# Mutating a nanobody against an anti-sigma factor antagonist

The target is an anti-sigma factor antagonist from Bacillota.

Target sequence: MENKIEIIDEKEVVISPVGNIDFSNSQVLKKELLRFLEKGYQKFIIDFSEVESIDSSGLGKILLFHKRIKEKKGKLIIKNVKSNYIKNMFELIHLNKVIEIETELN

Starting nanobody (VHH), numbered sequentially along the chain: QVQLQESGGGLVQAGGSLRLSCAASGSSISGYLTGWYRQAPGKQRELVAVINSGGTNYADSVKGRFTISRDNAKNTVYLQMDSLRPEDTAVYYCNALDLVGDGEDYWGQGTQVTVSS

Predicted starting complex, target first:
Amino acid sequence: MENKIEIIDEKEVVISPVGNIDFSNSQVLKKELLRFLEKGYQKFIIDFSEVESIDSSGLGKILLFHKRIKEKKGKLIIKNVKSNYIKNMFELIHLNKVIEIETELN
Amino acid sequence: QVQLQESGGGLVQAGGSLRLSCAASGSSISGYLTGWYRQAPGKQRELVAVINSGGTNYADSVKGRFTISRDNAKNTVYLQMDSLRPEDTAVYYCNALDLVGDGEDYWGQGTQVTVSS
């Protein structure tokens, strides 16, 4: 699985994973996010529109990245969560209290 | 640090039941997202069920057949597996995710479940 990456400008990037964010591929996502953070990017959007599921490893990598970006005074936003499975997972762990989650009428 | 030990796996006929246990040590699991994953031969590891103080979430393939539960006093997570099918055959792994710390997750060694037809 490959992540789609859109560079908005020198400080903002959108990363759009496809399929599952799980133990088999979340390390790649983490490395990509951290690489942009080390290059000085400050605003990160993870677009969940094509994400079907997430497991503990995926959740952990997102939480780790949030901590790292907060240390560099950046911002992480999750957008376009469509999967009811993922909505339920995010509600179960109260992710919105930690990370901004933009919802479009759902 | 959390250490996880699975038990209760084995061989069972289709339509039968098994109960898996995951004993945790080192820290209380009450602050963790805990659950079960499985990996069948030649397939990727997949989520089965997770539980925390707020509730549960299940994979669609096991809804209505599997029940996750947790006993905080025994620091143990359970998976009750009913109406078992041959496609449930897999190594089952217990997992715990620290939601407060650095997002570290911990895995058990796994227990084999084999469902014969």

Every structure and binding outcome here comes from computation rather than experiment.

## N52D

Does the N52D design lose affinity for the target?

Yes, it is predicted to lose affinity. The binder's Asn52, in CDR2, rests against target Leu92 and hydrogen-bonds to its backbone. Aspartate keeps the contact but loses the bond, probably because it cannot donate a hydrogen to a backbone carbonyl. Binder Leu33 also loses touch with Leu92. The starting design remains the parent sequence, the one that receives the next mutations.

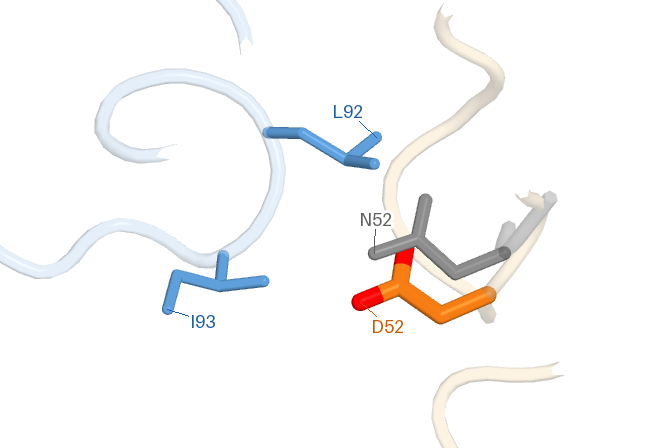
N52D beside target Leu92 and Ile93, with the old side chain gray, the new one orange and target residues blue. Only one of the repeated predictions is pictured each time, with dashes for its possible hydrogen bonds; the text follows the consensus of the predictions, so the two can differ.

## L33V + N95G

How does the L33V + N95G design fare against the target compared with the parent sequence?

It fares far worse in the prediction, with no reliable binding arrangement. In the parent, CDR1's Leu33 lies against target Leu92 and Ile93, while CDR3's Asn95 hydrogen-bonds to target Ser56. Valine has a shorter reach and glycine has no side chain to make that bond, so either mutation could be responsible.

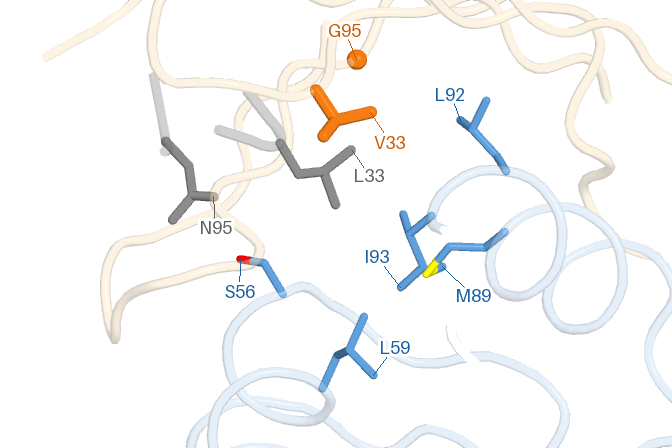
L33V + N95G with target Ser56, Leu59, Met89, Leu92 and Ile93.

## D105L

Is D105L something I'd regret ordering, binding-wise?

No, it improves predicted binding. Asp105 in the binder's CDR3 hydrogen-bonds to Ser56 and Ser57 on a target helix, and leucine replaces those bonds with close nonpolar contact to both. Stripping water from a carboxylate is costly, and the bonds may not repay that cost. This design becomes the parent sequence.

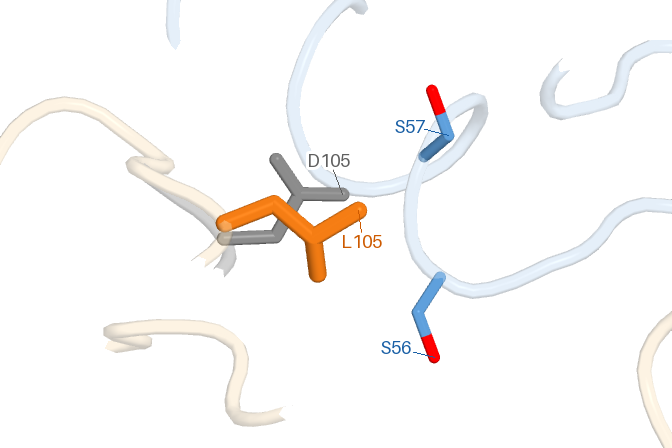
D105L next to target Ser56 and Ser57.

## T56F + D102K

Would you be able to tell me whether T56F + D102K damages the interface?

Yes, predicted binding suffers. Binder position 56, in CDR2, only grazes target Leu92 as either threonine or phenylalanine. In CDR3, Asp102 forms a salt bridge with target Lys67, whereas lysine keeps the contact but puts like charges together. Binder Asn57 also loses its hydrogen bond to the backbone of target Tyr85. The charge reversal is a plausible cause, but its effect cannot be separated from that of T56F.

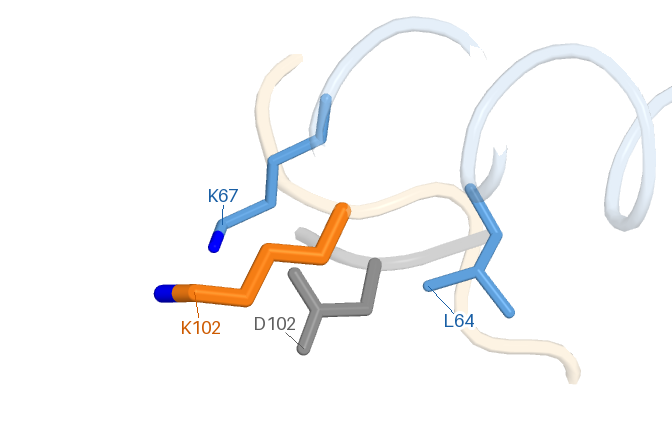
D102K near target Leu64 and Lys67.

## N52D on the D105L background

Tell me plainly: does N52D help or harm binding once Leu105 is in place?

It harms predicted binding severely. The parent's Asn52 still touches target Leu92 and bonds to its backbone, but with aspartate the model finds no convincing placement for the nanobody. Both backgrounds thus point to a need for a neutral hydrogen-bond donor here. The contacts do not explain why the penalty is larger this time.

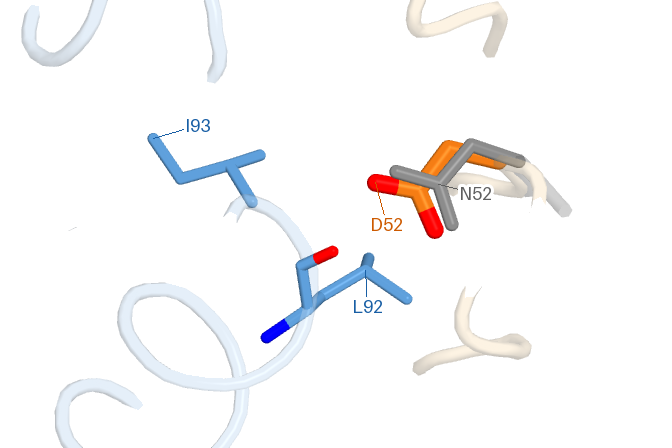
N52D overlaid on the earlier design's pose, with target Leu92 and Ile93.

## L97R + L99A

Briefly: L97R + L99A and binding?

The pair greatly impairs predicted binding and leaves the docking uncertain. In the parent's CDR3, Leu97 sits against target Ser56 and Leu99 against target Ile93. Arginine brings a long, charged side chain to a snug site, and alanine removes most of a hydrophobic contact. Either could be costly.

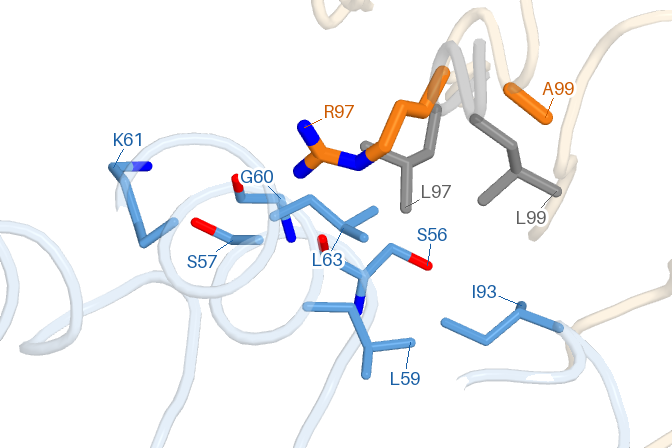
L97R + L99A overlaid on the earlier design's pose, with target Ser56, Ser57, Leu59, Gly60, Leu63 and Ile93.

## T56L

Does the T56L design lose affinity for the target?

Yes, computed affinity falls. Like the binder's original threonine, leucine merely brushes target Leu92, while neighboring Asn57 loses its bond to the backbone of target Tyr85. That bond also disappears in the design carrying T56F. Larger hydrophobic side chains here may disturb CDR2 without gaining any useful contact.

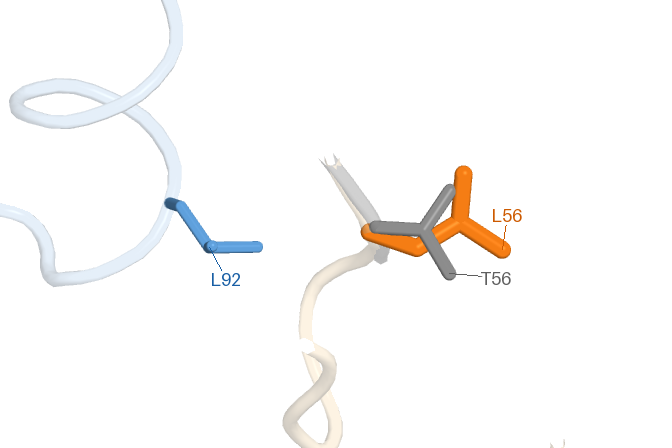
T56L near target Leu92.

## V50A + Y58I

How does V50A + Y58I fare compared with the parent sequence?

It is predicted to fare far worse, and no dependable complex emerges. Both positions are in the binder's CDR2, where Val50 presses against target Met89 and Tyr58 hardly reaches target Tyr85. Shrinking valine may leave a gap beside the methionine, though the paired mutations leave the cause open.

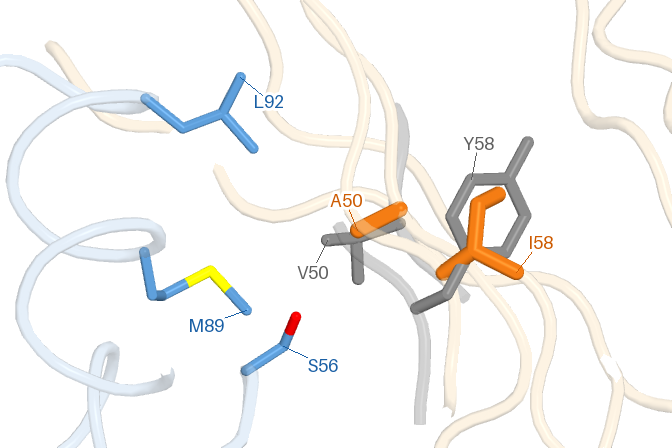
V50A + Y58I with target Ser56, Met89 and Leu92.

## L105S

Would I regret ordering L105S, as far as binding goes?

Probably, since predicted binding gets worse. The binder's Leu105 covers target Ser56 and Ser57, but serine reaches only Ser56. As leucine outdoes both aspartate and serine, this site seems to reward nonpolar coverage, even though the target residues are polar.

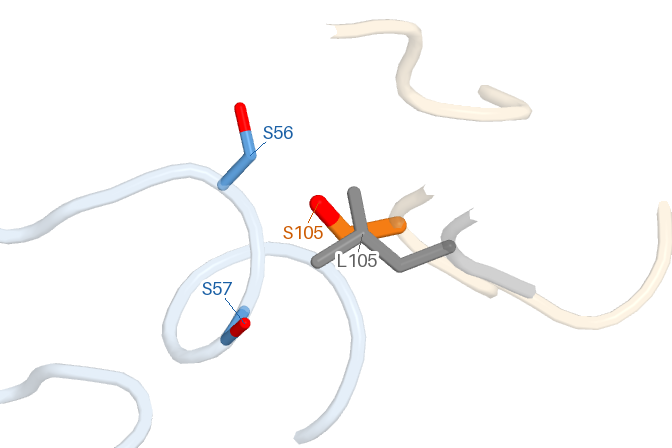
L105S beside target Ser56 and Ser57.

## G55D

Can you tell me whether G55D damages the interface?

No, predicted binding holds about level, and the parent sequence is kept. Binder position 55, in CDR2, only skims target Leu92 before and after, so the new charge probably stays in water. Binder Asn52 loses its side-on contact with Leu92, and Asn57 loses its bond to the target's Tyr85 backbone. Losing that bond is therefore not necessarily costly, and may not by itself explain the results at binder position 56.

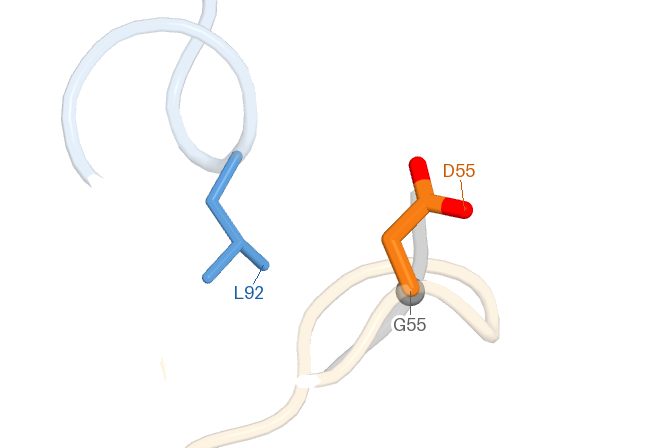
G55D near target Leu92.

## Y58M

Put plainly, does Y58M help or harm binding?

Neither, really: the prediction is about the same, and the parent sequence keeps Tyr58. Both tyrosine and methionine make only glancing contact with target Tyr85, so the binder's ring appears dispensable. This shifts suspicion toward V50A in the earlier pair, although isoleucine at 58 need not behave like methionine.

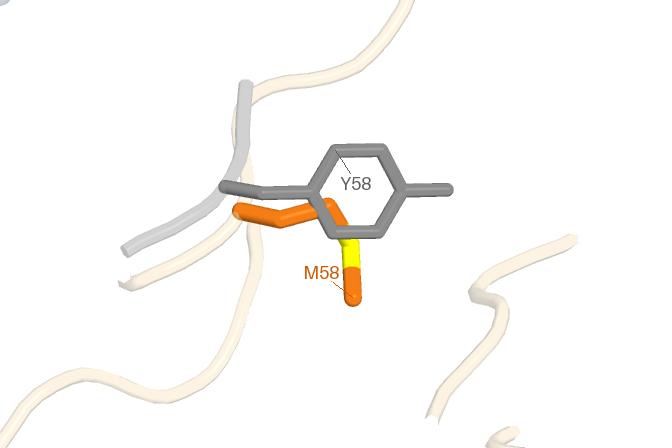
Y58M, with no target residue close enough to be drawn.

## S30I + N57L

In brief, what does S30I + N57L do to binding?

It improves predicted binding. Binder position 30, in CDR1, makes no lasting target contact as serine or isoleucine. In CDR2, Asn57 touches target Tyr85 and bonds to its backbone, whereas leucine gives up the bond and nestles against Tyr85, Asn88 and Met89. This broader, largely hydrophobic contact is the likelier source of the gain, but neither mutation is tested alone. Both enter the parent sequence.

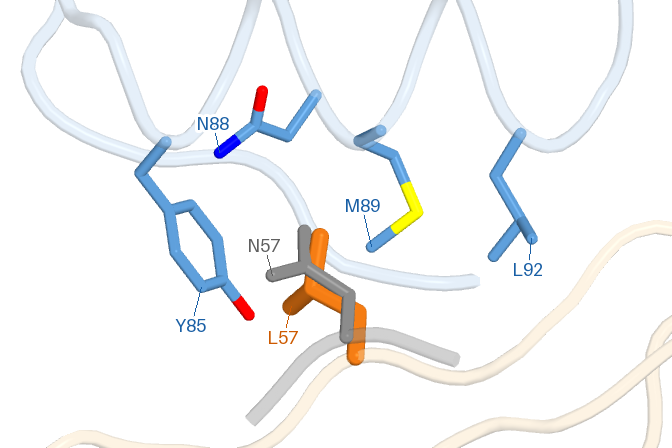
N57L among target Tyr85, Asn88, Met89 and Leu92.

## G103Y

Does the G103Y design lose affinity for the target?

No, it is predicted to gain affinity. Gly103 in the binder's CDR3 scarcely meets target Gly60 and Leu63. Tyrosine lies along the helix against Leu63, Leu64 and Lys67, where its ring probably shields the leucines and the lysine's hydrocarbon stem from water. Binder Leu97 also gains contact with Gly60, while Asp102 stops nestling against Lys67. This design becomes the parent sequence.

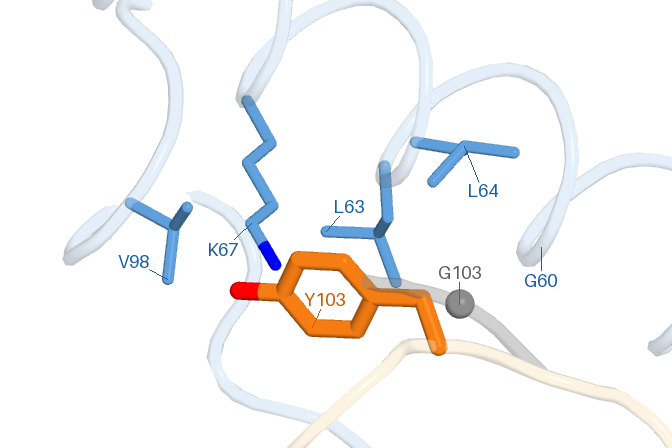
G103Y with target Gly60, Leu63, Leu64, Lys67 and Val98.

## L57F

Could you describe how the L57F design fares compared with the parent sequence?

It fares worse in the model. Phenylalanine meets the same target residues as the binder's Leu57, namely Tyr85, Asn88 and Met89, and framework Tyr37 even gains a contact with target Ser56. The contacts therefore do not explain the decline. A rigid, flat ring may simply fit this surface less comfortably than leucine.

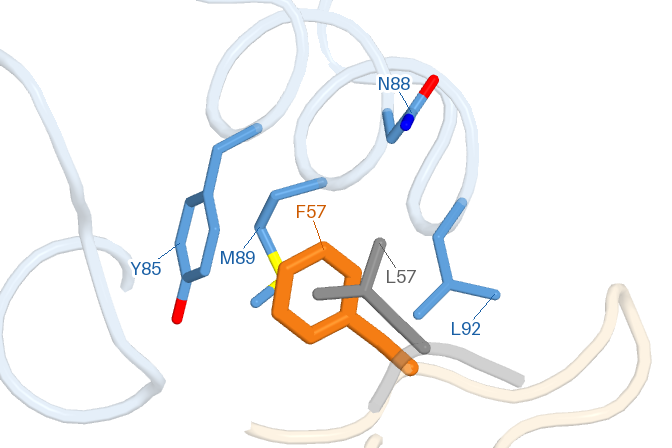
L57F among target Tyr85, Asn88, Met89 and Leu92.

## V50Q

Is V50Q an order I'd regret, binding-wise?

Probably, because predicted binding gets much worse. Glutamine keeps the contact that the binder's Val50 makes with target Met89 and adds a hydrogen bond to target Ser56. That bond may not compensate for burying a longer, polar side chain. Together with the design carrying V50A, this suggests a site suited to a hydrophobic residue of about valine's size.

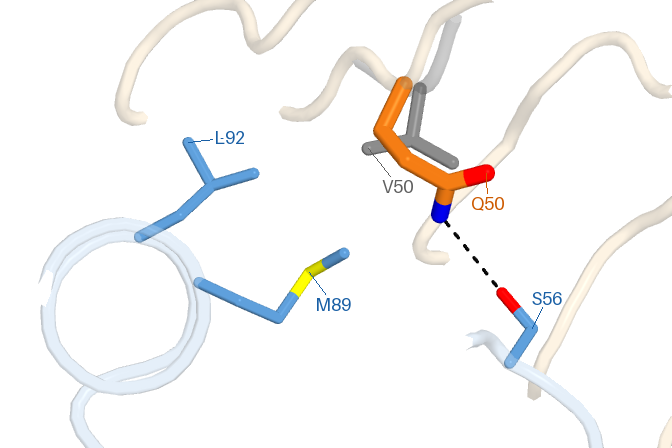
V50Q with target Ser56, Met89 and Leu92.

## L105H

Would you be able to say whether L105H damages the interface?

Yes, binding is expected to suffer. Histidine at binder position 105 touches target Ser57 but loses leucine's contact with Ser56. Aspartate, serine and histidine all trail leucine in their comparisons, which supports a preference for an aliphatic side chain spanning both serines.

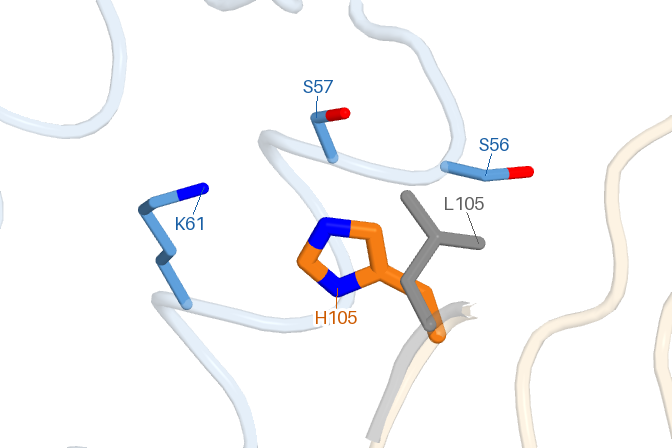
L105H near target Ser56, Ser57 and Lys61.

## L97Y

Tell me plainly whether L97Y helps or harms binding.

It does great harm in the prediction, which no longer settles on a credible complex. The parent's Leu97 fits against Ser56, Leu59 and Gly60 on the target helix. Glycine lets a side chain approach the helix closely, and the space may be too tight for tyrosine. Crowding would also fit the result with the design carrying L97R.

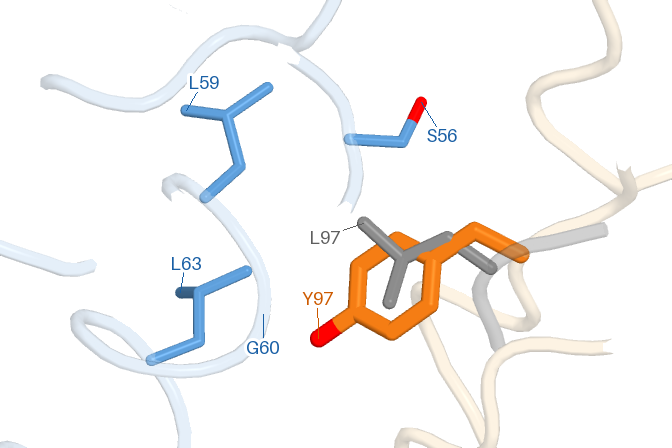
L97Y with target Ser56, Leu59, Gly60 and Leu63.

## L57K + Y103L

Briefly: L57K + Y103L and binding?

Predicted binding is greatly impaired. Lysine at binder position 57 keeps target Asn88 and reaches Leu92, but lets go of Tyr85 and Met89. Leucine at binder position 103 keeps target Leu63 and Lys67 but misses Leu64. Each mutation gives up hydrophobic contact, so both may contribute, in unknown shares.

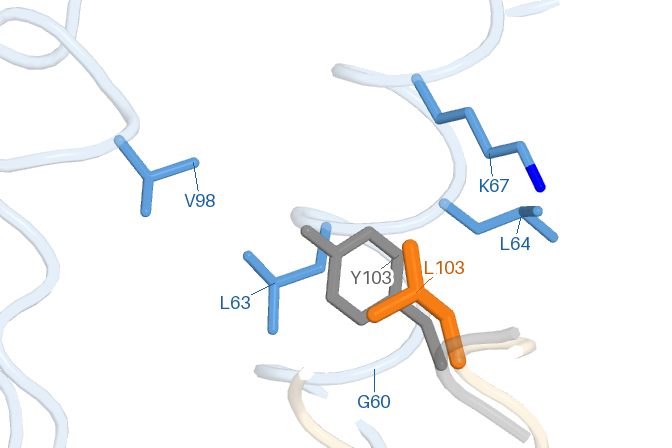
Y103L with target Gly60, Leu63, Leu64, Lys67 and Val98.

## The resulting design

The best design overall carries S30I + N57L + G103Y + D105L. It is predicted to bind far better than the starting nanobody, with a confidently modelled interface.

Final sequence: QVQLQESGGGLVQAGGSLRLSCAASGSSIIGYLTGWYRQAPGKQRELVAVINSGGTLYADSVKGRFTISRDNAKNTVYLQMDSLRPEDTAVYYCNALDLVGDYELYWGQGTQVTVSS

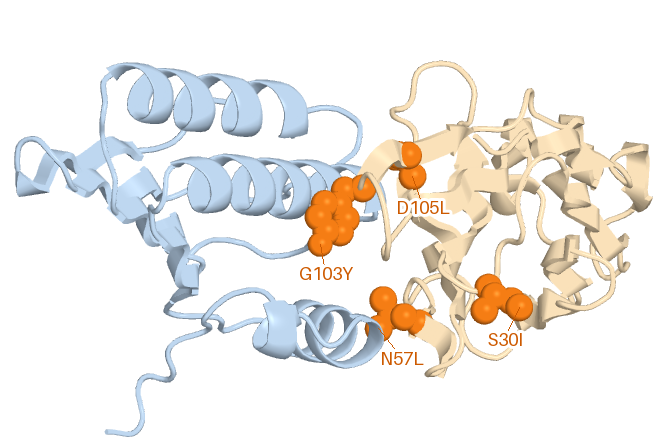
The whole final complex, with the target pale blue, the binder pale orange and side chains that differ from the start as orange spheres.

## What this target wants from a binder

The predictions favor well-fitted, mostly nonpolar coverage of two helical stretches. Along target Ser56 to Lys67, the binder's CDR3 does best with Leu105 across the two serines, Leu97 against Ser56, Leu59 and Gly60, and Tyr103 over Leu63, Leu64 and Lys67.

Along target Tyr85 to Ile93, they favor binder Leu57 against Tyr85, Asn88 and Met89, a compact Val50 against Met89, and Asn52 bonded to the Leu92 backbone. Binder Leu33 and Leu99 cover the Leu92 and Ile93 patch, though each is mutated only as part of a pair.

The framework adds contacts that go untested. Binder Tyr37 bonds to target Ser56 and joins Leu47 against target Asp55, Gln44 bonds to target Ser24, and Arg45 and Trp107 meet target Phe23. Peripheral binder positions 55 and 58 tolerate aspartate and methionine, respectively, without predicted gain.

On the binder, the predictions argue against aspartate at 52, glutamine at 50, polar residues at 105, aromatic rings at 57 or 97, and larger hydrophobic residues at 56. Paired mutations also cast doubt on positive charge at 57, 97 and 102. Apart from the backbone bond made by Asn52, they generally favor a close nonpolar fit over an extra hydrogen bond.